Designing a minibinder for Csm2

A phenylalanine stands on one of the helices of this site, with a tryptophan, several leucines and a scattering of charged residues sharing the surface. The target is the CRISPR type III A-associated protein Csm2 from a Bryobacterales bacterium, and the binder is a helical miniprotein of 64 residues.

Target sequence: MTTNLKSETARQNGARSKGPVTPEGKAIASQNALRHGMLSQTVVLEGESKDLFEQLLTSITAEIQPRTPIETGLVERMATAHWRQMRTWAVQKASLDLEMARPENASGSKPARFATVFKNLCDNSNLLNLVNRYESSFERSYYRALSYVIKLRESAVSQPPNPGLLPPLTSAHATWTPDEPNEPTSEQPT

Starting binder: MSYRRFSPEVQRALALFRRWRRAAGSERDRILREFGEATLALYEDPGQPRHLFDLMRAQARLSR

This is the structural model for those sequences.
């Protein structure tokens, strides 16, 4: 089903989006933009696009709609982890491109050359093996942060979001993620 | 659903890798070509860049 969501959705969904069109929305959007700019300044490397990182963060923020500083931090961890994971994808791609361009790898059809290059790098590249471990670690960090958001939301649904909406329940205190040392040596067996 | 599930594309590439390791003669060359086509498609797909990492990890385990 091709969608005519372009202008129709924007116009009609403007009422559902309360963002920057109100004074309160403009203040919130301004504070979010400042916070996003500060985060991108520390996460985004030279040669990477701060605009793309901020779009990623904005997209995850819009999907999750964090309600608390804890949830906001989890969303930022998700964007940071995914961004760093994409960086590892770029490193893999560049390594494969360089190996495919080497003259000693020029014999045979392109698929056969690629199969040989890919297998040899998998077997022999310490850099790609390290990058692979980082990629996995960033993926785990992303989904761990997402799972904490979901758990916080499930606790809120099981209890009134305020005293008037959920029954009083045990305070299981899934209030924040554990501080991670942010080290790639996390030893979580499969 | 974490990092342990492979996409159907990666699973197919792994199956070809296993067959290639056991094959000989012209069958080995044919399977290598099929494996290369499957992995080259993953390499050239800008929308699924992490499939090659999944394949790399799985191949490393099979090569132990």
């Amino acid at each position: 089903m091709t969608t005519n969501l372009k202008s129709e959705t924007a116009r009609q969904n403007g009422a559902r989006s309360k963002g920057p069109v109100t004074p309160e929305g403009k203040a919130i959007a301004s504070q979010n933009a400042l916070r996003h700019g500060m985060l991108s300044q520390t996460v985004v490397l030279e040669g990477e696009s701060k605009d793309l990182f901020e779009q990623l963060l904005t997209s995850i923020t819009a999907e999750i709609q964090p309600r608390t500083p804890i949830e906001t931090g989890l969303v930022e961890r998700m964007a940071t982890a995914h961004w760093r994971q994409m960086r590892t994808w770029a490193v893999q791609k560049a390594s494969l491109d360089l190996e495919m361009a080497r003259p000693e790898n020029a014999s045979g059809s392109k698929p056969a050359r690629f199969a040989t290059v890919f297998k040899n790098l998998c077997d022999n590249s310490n850099l790609l093996n390290l990058v692979n471990r980082y990629e996995s670690s960033f993926e785990r960090s992303y989904y761990r942060a997402l799972s904490y958001v979901i758990k916080l939301r499930e606790s809120a649904v099981s209890q009134p979001p305020n005293p008037g909406l959920l029954p009083p329940l045990t305070s299981a205190h899934a209030t924040w993620t554990p501080d991670e040392p942010n080290e790639p040596t996390s030893e979580q067996p499969t | 659903m974490s990092y342990r599930r492979f996409s159907p594309e990666v699973q197919r590439a792994l199956a070809l890798f296993r067959r290639w390791r056991r094959a000989a003669g012209s069958e080995r060359d044919r399977i290598l070509r099929e494996f290369g086509e499957a992995t080259l498609a993953l390499y050239e797909d800008p929308g699924q860049p992490r499939h090659l990492f999944d394949l790399m990890r799985a191949q490393a385990r099979l090569s132990r």

That phenylalanine is the target's F118. All structures and effects here come from computation, not experiment. Each candidate adds one mutation to the current lead, the best design so far, and is compared with it.

1. Would L to S at position 52 hurt the binder's grip on the target? No, predicted binding holds steady. On binder helix 3, leucine rests against the target's F118, whereas serine hydrogen-bonds to the target's Q92. Binder T39 also reaches F118, so the new contacts may offset the loss. The current lead keeps leucine.

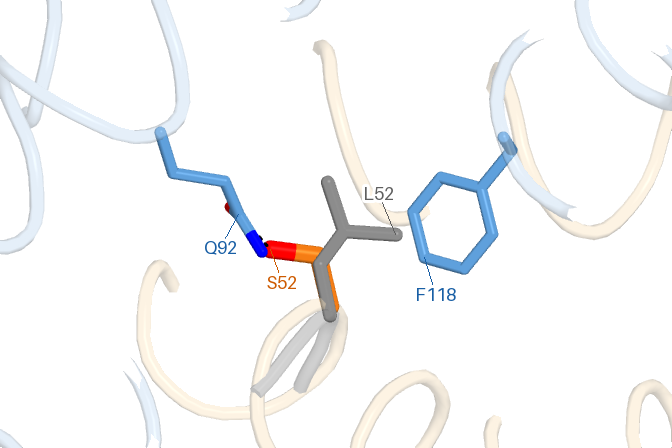
L to S at position 52 near target Q92 and F118, with the old side chain gray, the new one orange and target residues blue. Throughout, dashed lines are the polar contacts of just the one model drawn; the text goes by what most predictions agree on, which may be fewer bonds.

2. What does F to K at position 53 do to affinity? It lowers predicted affinity. This helix 3 ring nestles among the target's T88, W89, Q92, V131, N132 and E135. Lysine gives no reliable binding arrangement, perhaps because a long, charged chain fits poorly there.

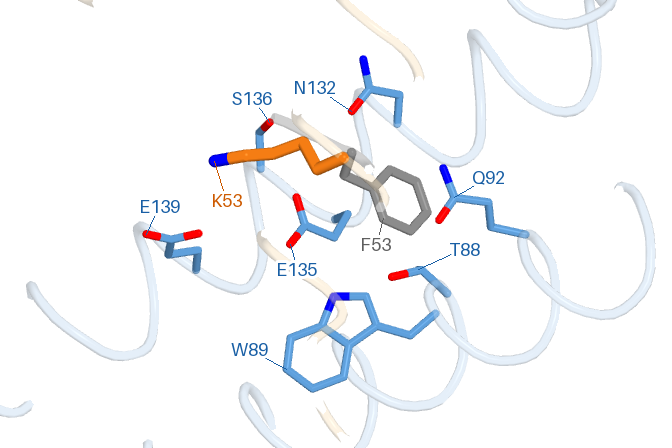
F to K at position 53, overlaid on the earlier pose, near target W89, Q92 and E135.

3. What does Y to K at position 3 do to the interaction? Nothing notable is predicted. The tyrosine, in the binder's opening loop, only grazes the target's E139, and lysine finds no lasting partner. The binder shifts and its L32 leaves target A115, at no evident cost.

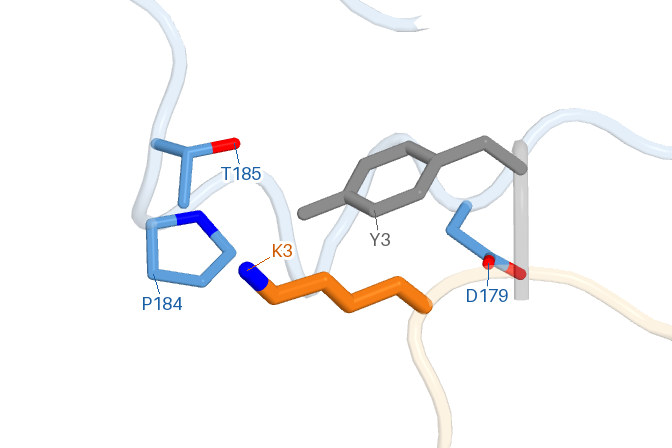
Y to K at position 3, with target D179, P184 and T185.

4. Does F to N at position 53 make the binder less effective? No, it is predicted to bind about equally well. Asparagine keeps only the target's W89, Q92 and E135 but adds a hydrogen bond to Q92. In the shifted pose, binder L52 meets target L96 and binder S63 hydrogen-bonds to target D123, which may compensate. Phenylalanine stays.

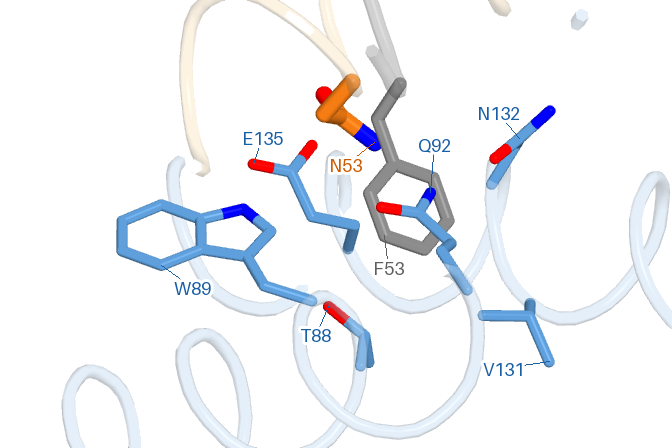
F to N at position 53, with target W89, Q92 and E135.

5. Is there a binding penalty from M to W at position 56? None; the prediction is a bonus. Methionine on helix 3 touches the target's F118, C122, L128 and N132. Tryptophan keeps these, reaches L121 and hydrogen-bonds to N129, although binder R57 no longer lies against N132 as the pose shifts. The broad ring probably covers this largely hydrophobic patch better. This candidate becomes the current lead.

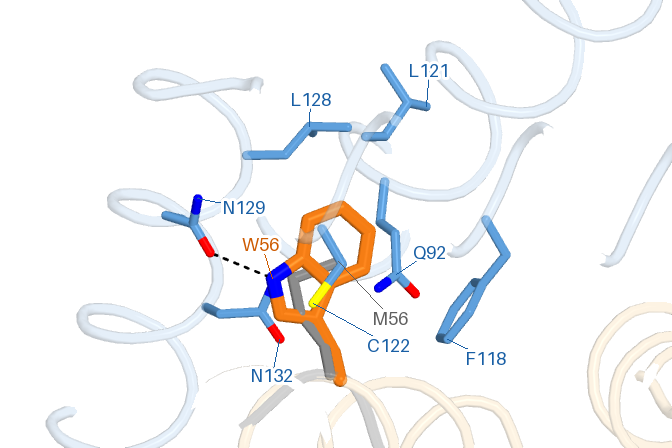
M to W at position 56, with target F118, L121, C122, L128, N129 and N132.

6. Does E to W at position 44 cost affinity? Yes, predicted affinity drops. Glutamate on binder helix 2 forms a salt bridge with the target's K110, which the uncharged tryptophan merely brushes. The binder also moves, and its R4 loses a salt bridge to target E139. The missing charge pairs likely explain the decline.

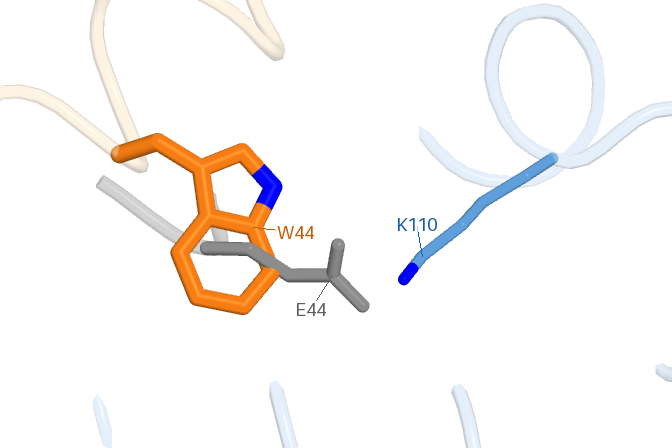
E to W at position 44, with target K110.

7. Would M to Q at position 1 weaken the binder's hold? No, it is expected to stay about the same. Neither residue at the binder's tip engages the target consistently. A shift in pose removes binder R57's hydrogen bond to the backbone of target N132, with little apparent effect.

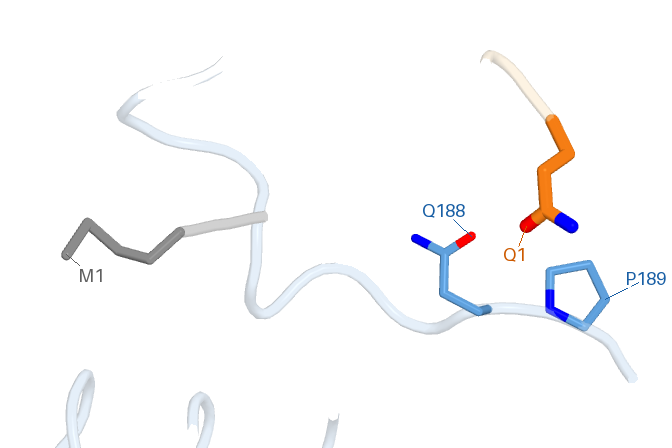
M to Q at position 1, with target Q188 and P189.

8. How does F to Y at position 53 affect affinity? Predicted affinity falls sharply. Phenylalanine fits among the target's T88, W89, Q92 and their neighbours, but tyrosine cannot be docked with confidence. Since the smaller asparagine is tolerated in the starting design, the likelier problem is the hydroxyl's added length rather than polarity alone.

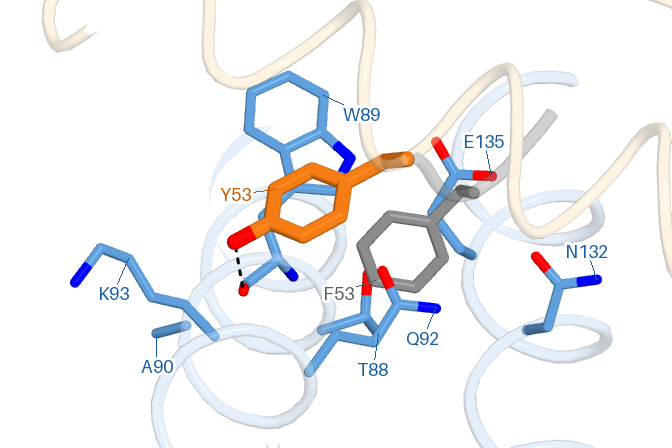
F to Y at position 53, with target T88, W89, Q92 and E135.

9. What happens to the interaction with L to Y at position 52? It loosens greatly in the prediction. Leucine's contact with the target's F118 gives way to an uncertain binding arrangement. With serine tolerated here earlier, crowding by the large ring is a plausible cause.

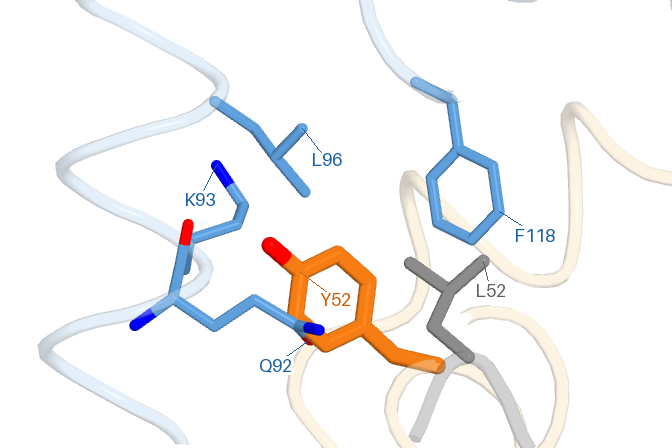
L to Y at position 52, overlaid on the earlier pose, near target Q92, L96 and F118.

10. Does E to D at position 44 leave the binder less effective? Yes, its predicted binding is weaker. Aspartate keeps the negative charge, yet the model finds no dependable pose. Being one carbon shorter, it may fail to reproduce glutamate's salt bridge to the target's K110.

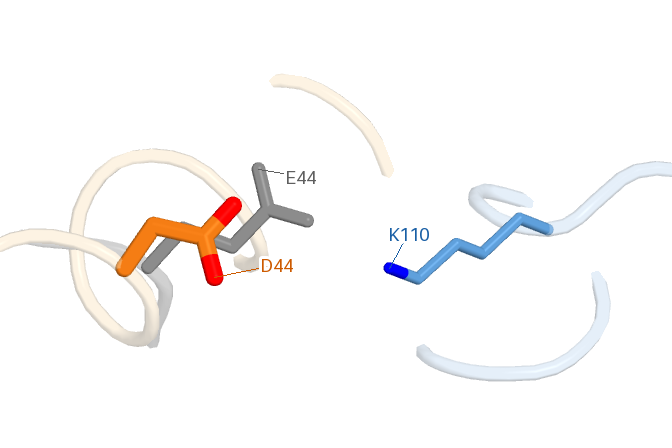
E to D at position 44, with target K110.

11. Any binding penalty from S to N at position 2? None is predicted, and no bonus either. Neither residue in this binder loop holds on to the target. The pose shifts and binder R57 settles against target N132 again, but the current lead stays.

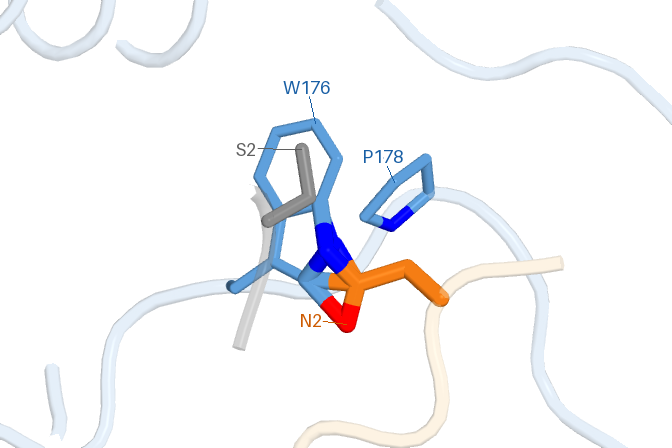
S to N at position 2, with target W176 and P178.

12. Does the candidate with L to H at position 55 lose affinity? Yes, the predicted loss is large. This helix 3 leucine leans on the target's F118, and histidine yields no trustworthy pose. A rigid, polar ring probably makes a poor substitute in this hydrophobic contact.

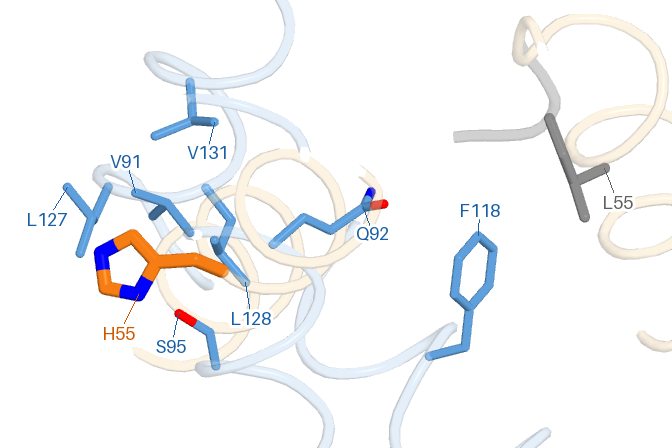
L to H at position 55, overlaid on the earlier pose, near target F118, L127 and L128.

13. Would W to V at position 56 hurt the binder's grip? Yes, it weakens modelled binding. Valine touches only the target's Q92 and F118, giving up the patch around L121, C122 and L128 and the hydrogen bond to N129. The binder repositions, trading other contacts too. Together with methionine, this suggests that the position rewards a large side chain.

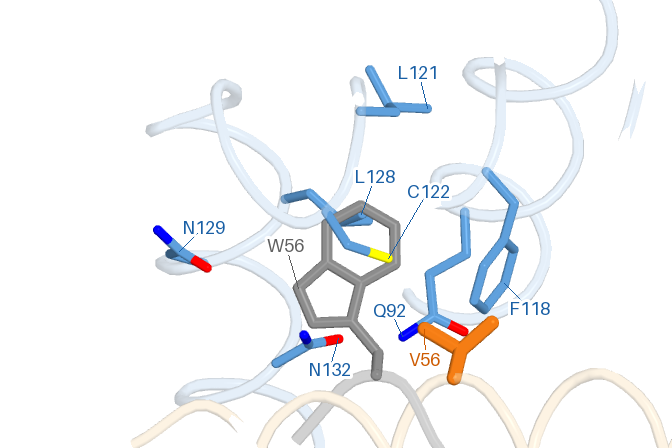
W to V at position 56, with target Q92, F118, L128 and N129.

14. What does F to Y at position 35 do to affinity? It raises predicted affinity. Both rings, on binder helix 2, rest against the target's A115. As the pose shifts, binder R4 loses its salt bridge to target E139, and binder Q59 leaves target F118 and C122. The contacts do not explain the gain. Tyrosine joins W56 in the current lead.

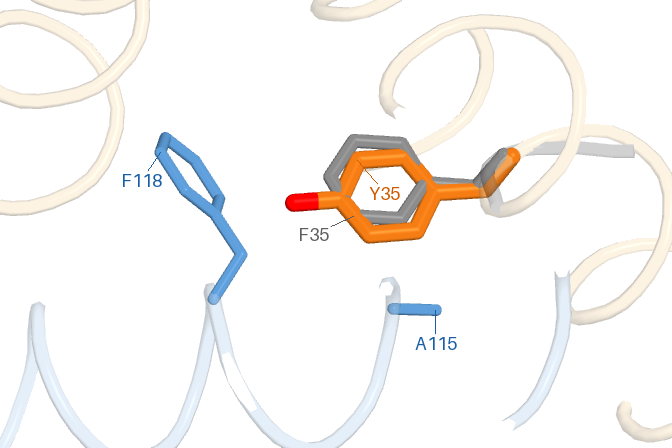
F to Y at position 35, with target A115 and F118.

15. How does T to V at position 39 change the interaction? It tightens it greatly, by prediction. Threonine on helix 2 touches the target's F114, while valine touches both F114 and F118. Swapping a hydroxyl for a methyl keeps the shape and probably suits these aromatic rings better. Binder Y43 also gains a hydrogen bond to target K93, and binder L32 meets target A115. This candidate is now the current lead.

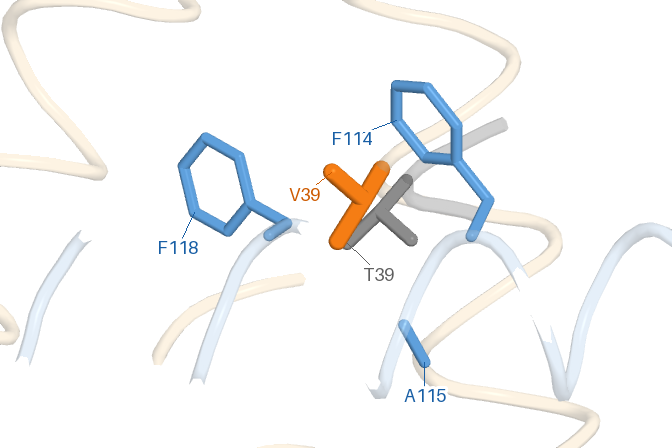
T to V at position 39, with target F114, A115 and F118.

16. Is the binder less effective with Q to N at position 59? Yes, it is predicted to bind less well. In the current lead, this helix 3 glutamine again lies against the target's F118. Asparagine only skims F118 and C122, so the shorter chain seems to lack the reach.

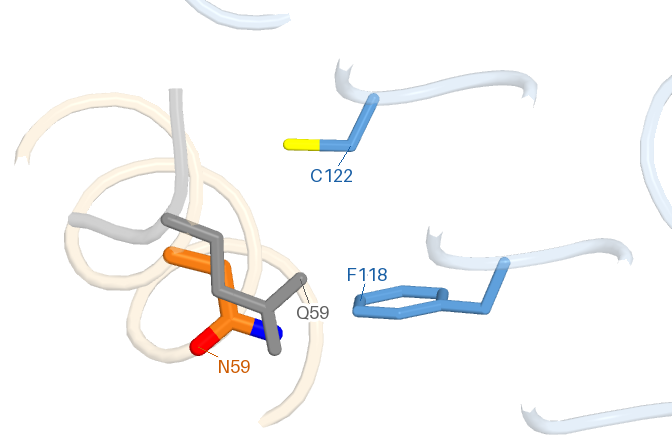
Q to N at position 59, with target F118 and C122.

17. Does L to K at position 40 carry a binding penalty? Yes, a heavy one is predicted. Leucine on helix 2 fits against the target's K110, P111 and F114. Lysine keeps only F114, and binder E44 loses its salt bridge to K110. A positive charge beside K110 likely disrupts both the packing and the charge pair.

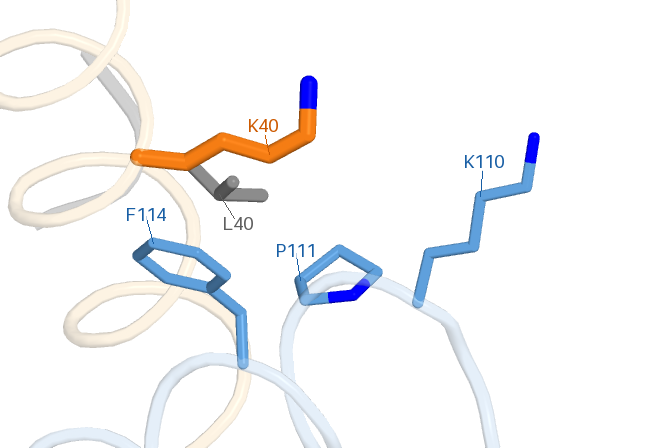
L to K at position 40, with target K110, P111 and F114.

18. Is affinity lost with R to E at position 61? No, predicted affinity is preserved. Arginine near the end of helix 3 scarcely meets the target's P184, and glutamate makes no stable contact, so the charge here seems to matter little. The current lead keeps arginine.

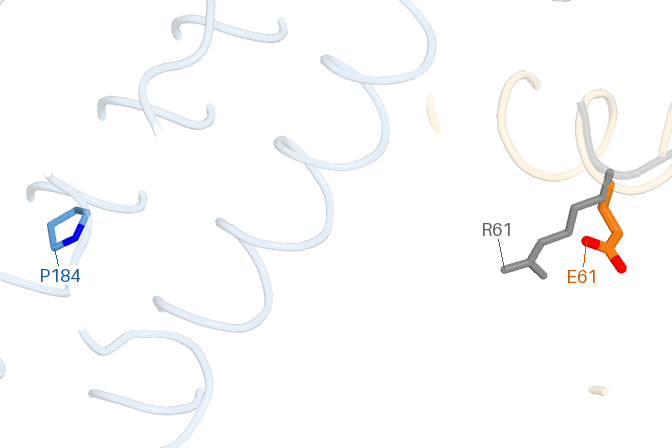
R to E at position 61, with target P184.

The best design overall is candidate 15, which carries M to W at position 56, F to Y at position 35 and T to V at position 39. Its interface is modelled with confidence, and it is predicted to bind far better than the start.

Final binder: MSYRRFSPEVQRALALFRRWRRAAGSERDRILREYGEAVLALYEDPGQPRHLFDLWRAQARLSR

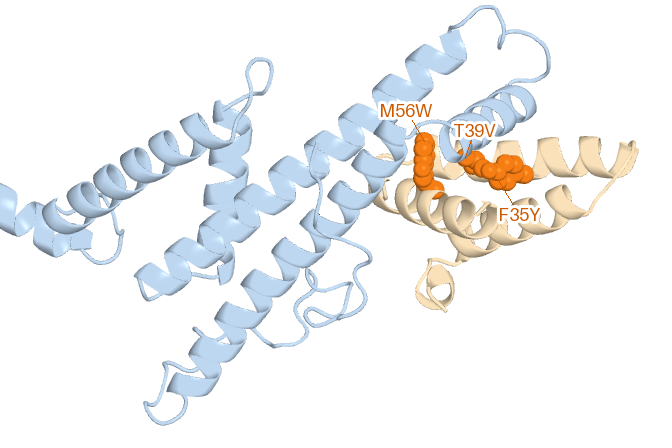
The final complex, with the target pale blue, the binder pale orange and the side chains that differ from the start as orange spheres.

What does this target want from a binder? The predictions favor mostly hydrophobic cover for its F114 and F118, supplied by binder V39, L40, L52 and L55, with a large tryptophan at 56 extending toward target L128 and N129. They favor tyrosine at 35, for unclear reasons, and the reach of glutamine at 59. Binder F53 suits the area beside target W89, although asparagine at 53 and serine at 52 are each tolerated in the starting design.

Around this core, the predictions favor a full-length glutamate at 44 to pair with target K110. The final model also has binder Y43 hydrogen-bonding to target K93 and D97, and binder R50 and R57 pairing with the target's acidic E135 and E139 region, though those positions are untested. The mutations tried at 1, 2, 3 and 61 matter little. The choices to avoid are lysine at 40 or 53, tyrosine at 52 or 53, histidine at 55, tryptophan at 44, and shorter side chains at 44, 56 or 59.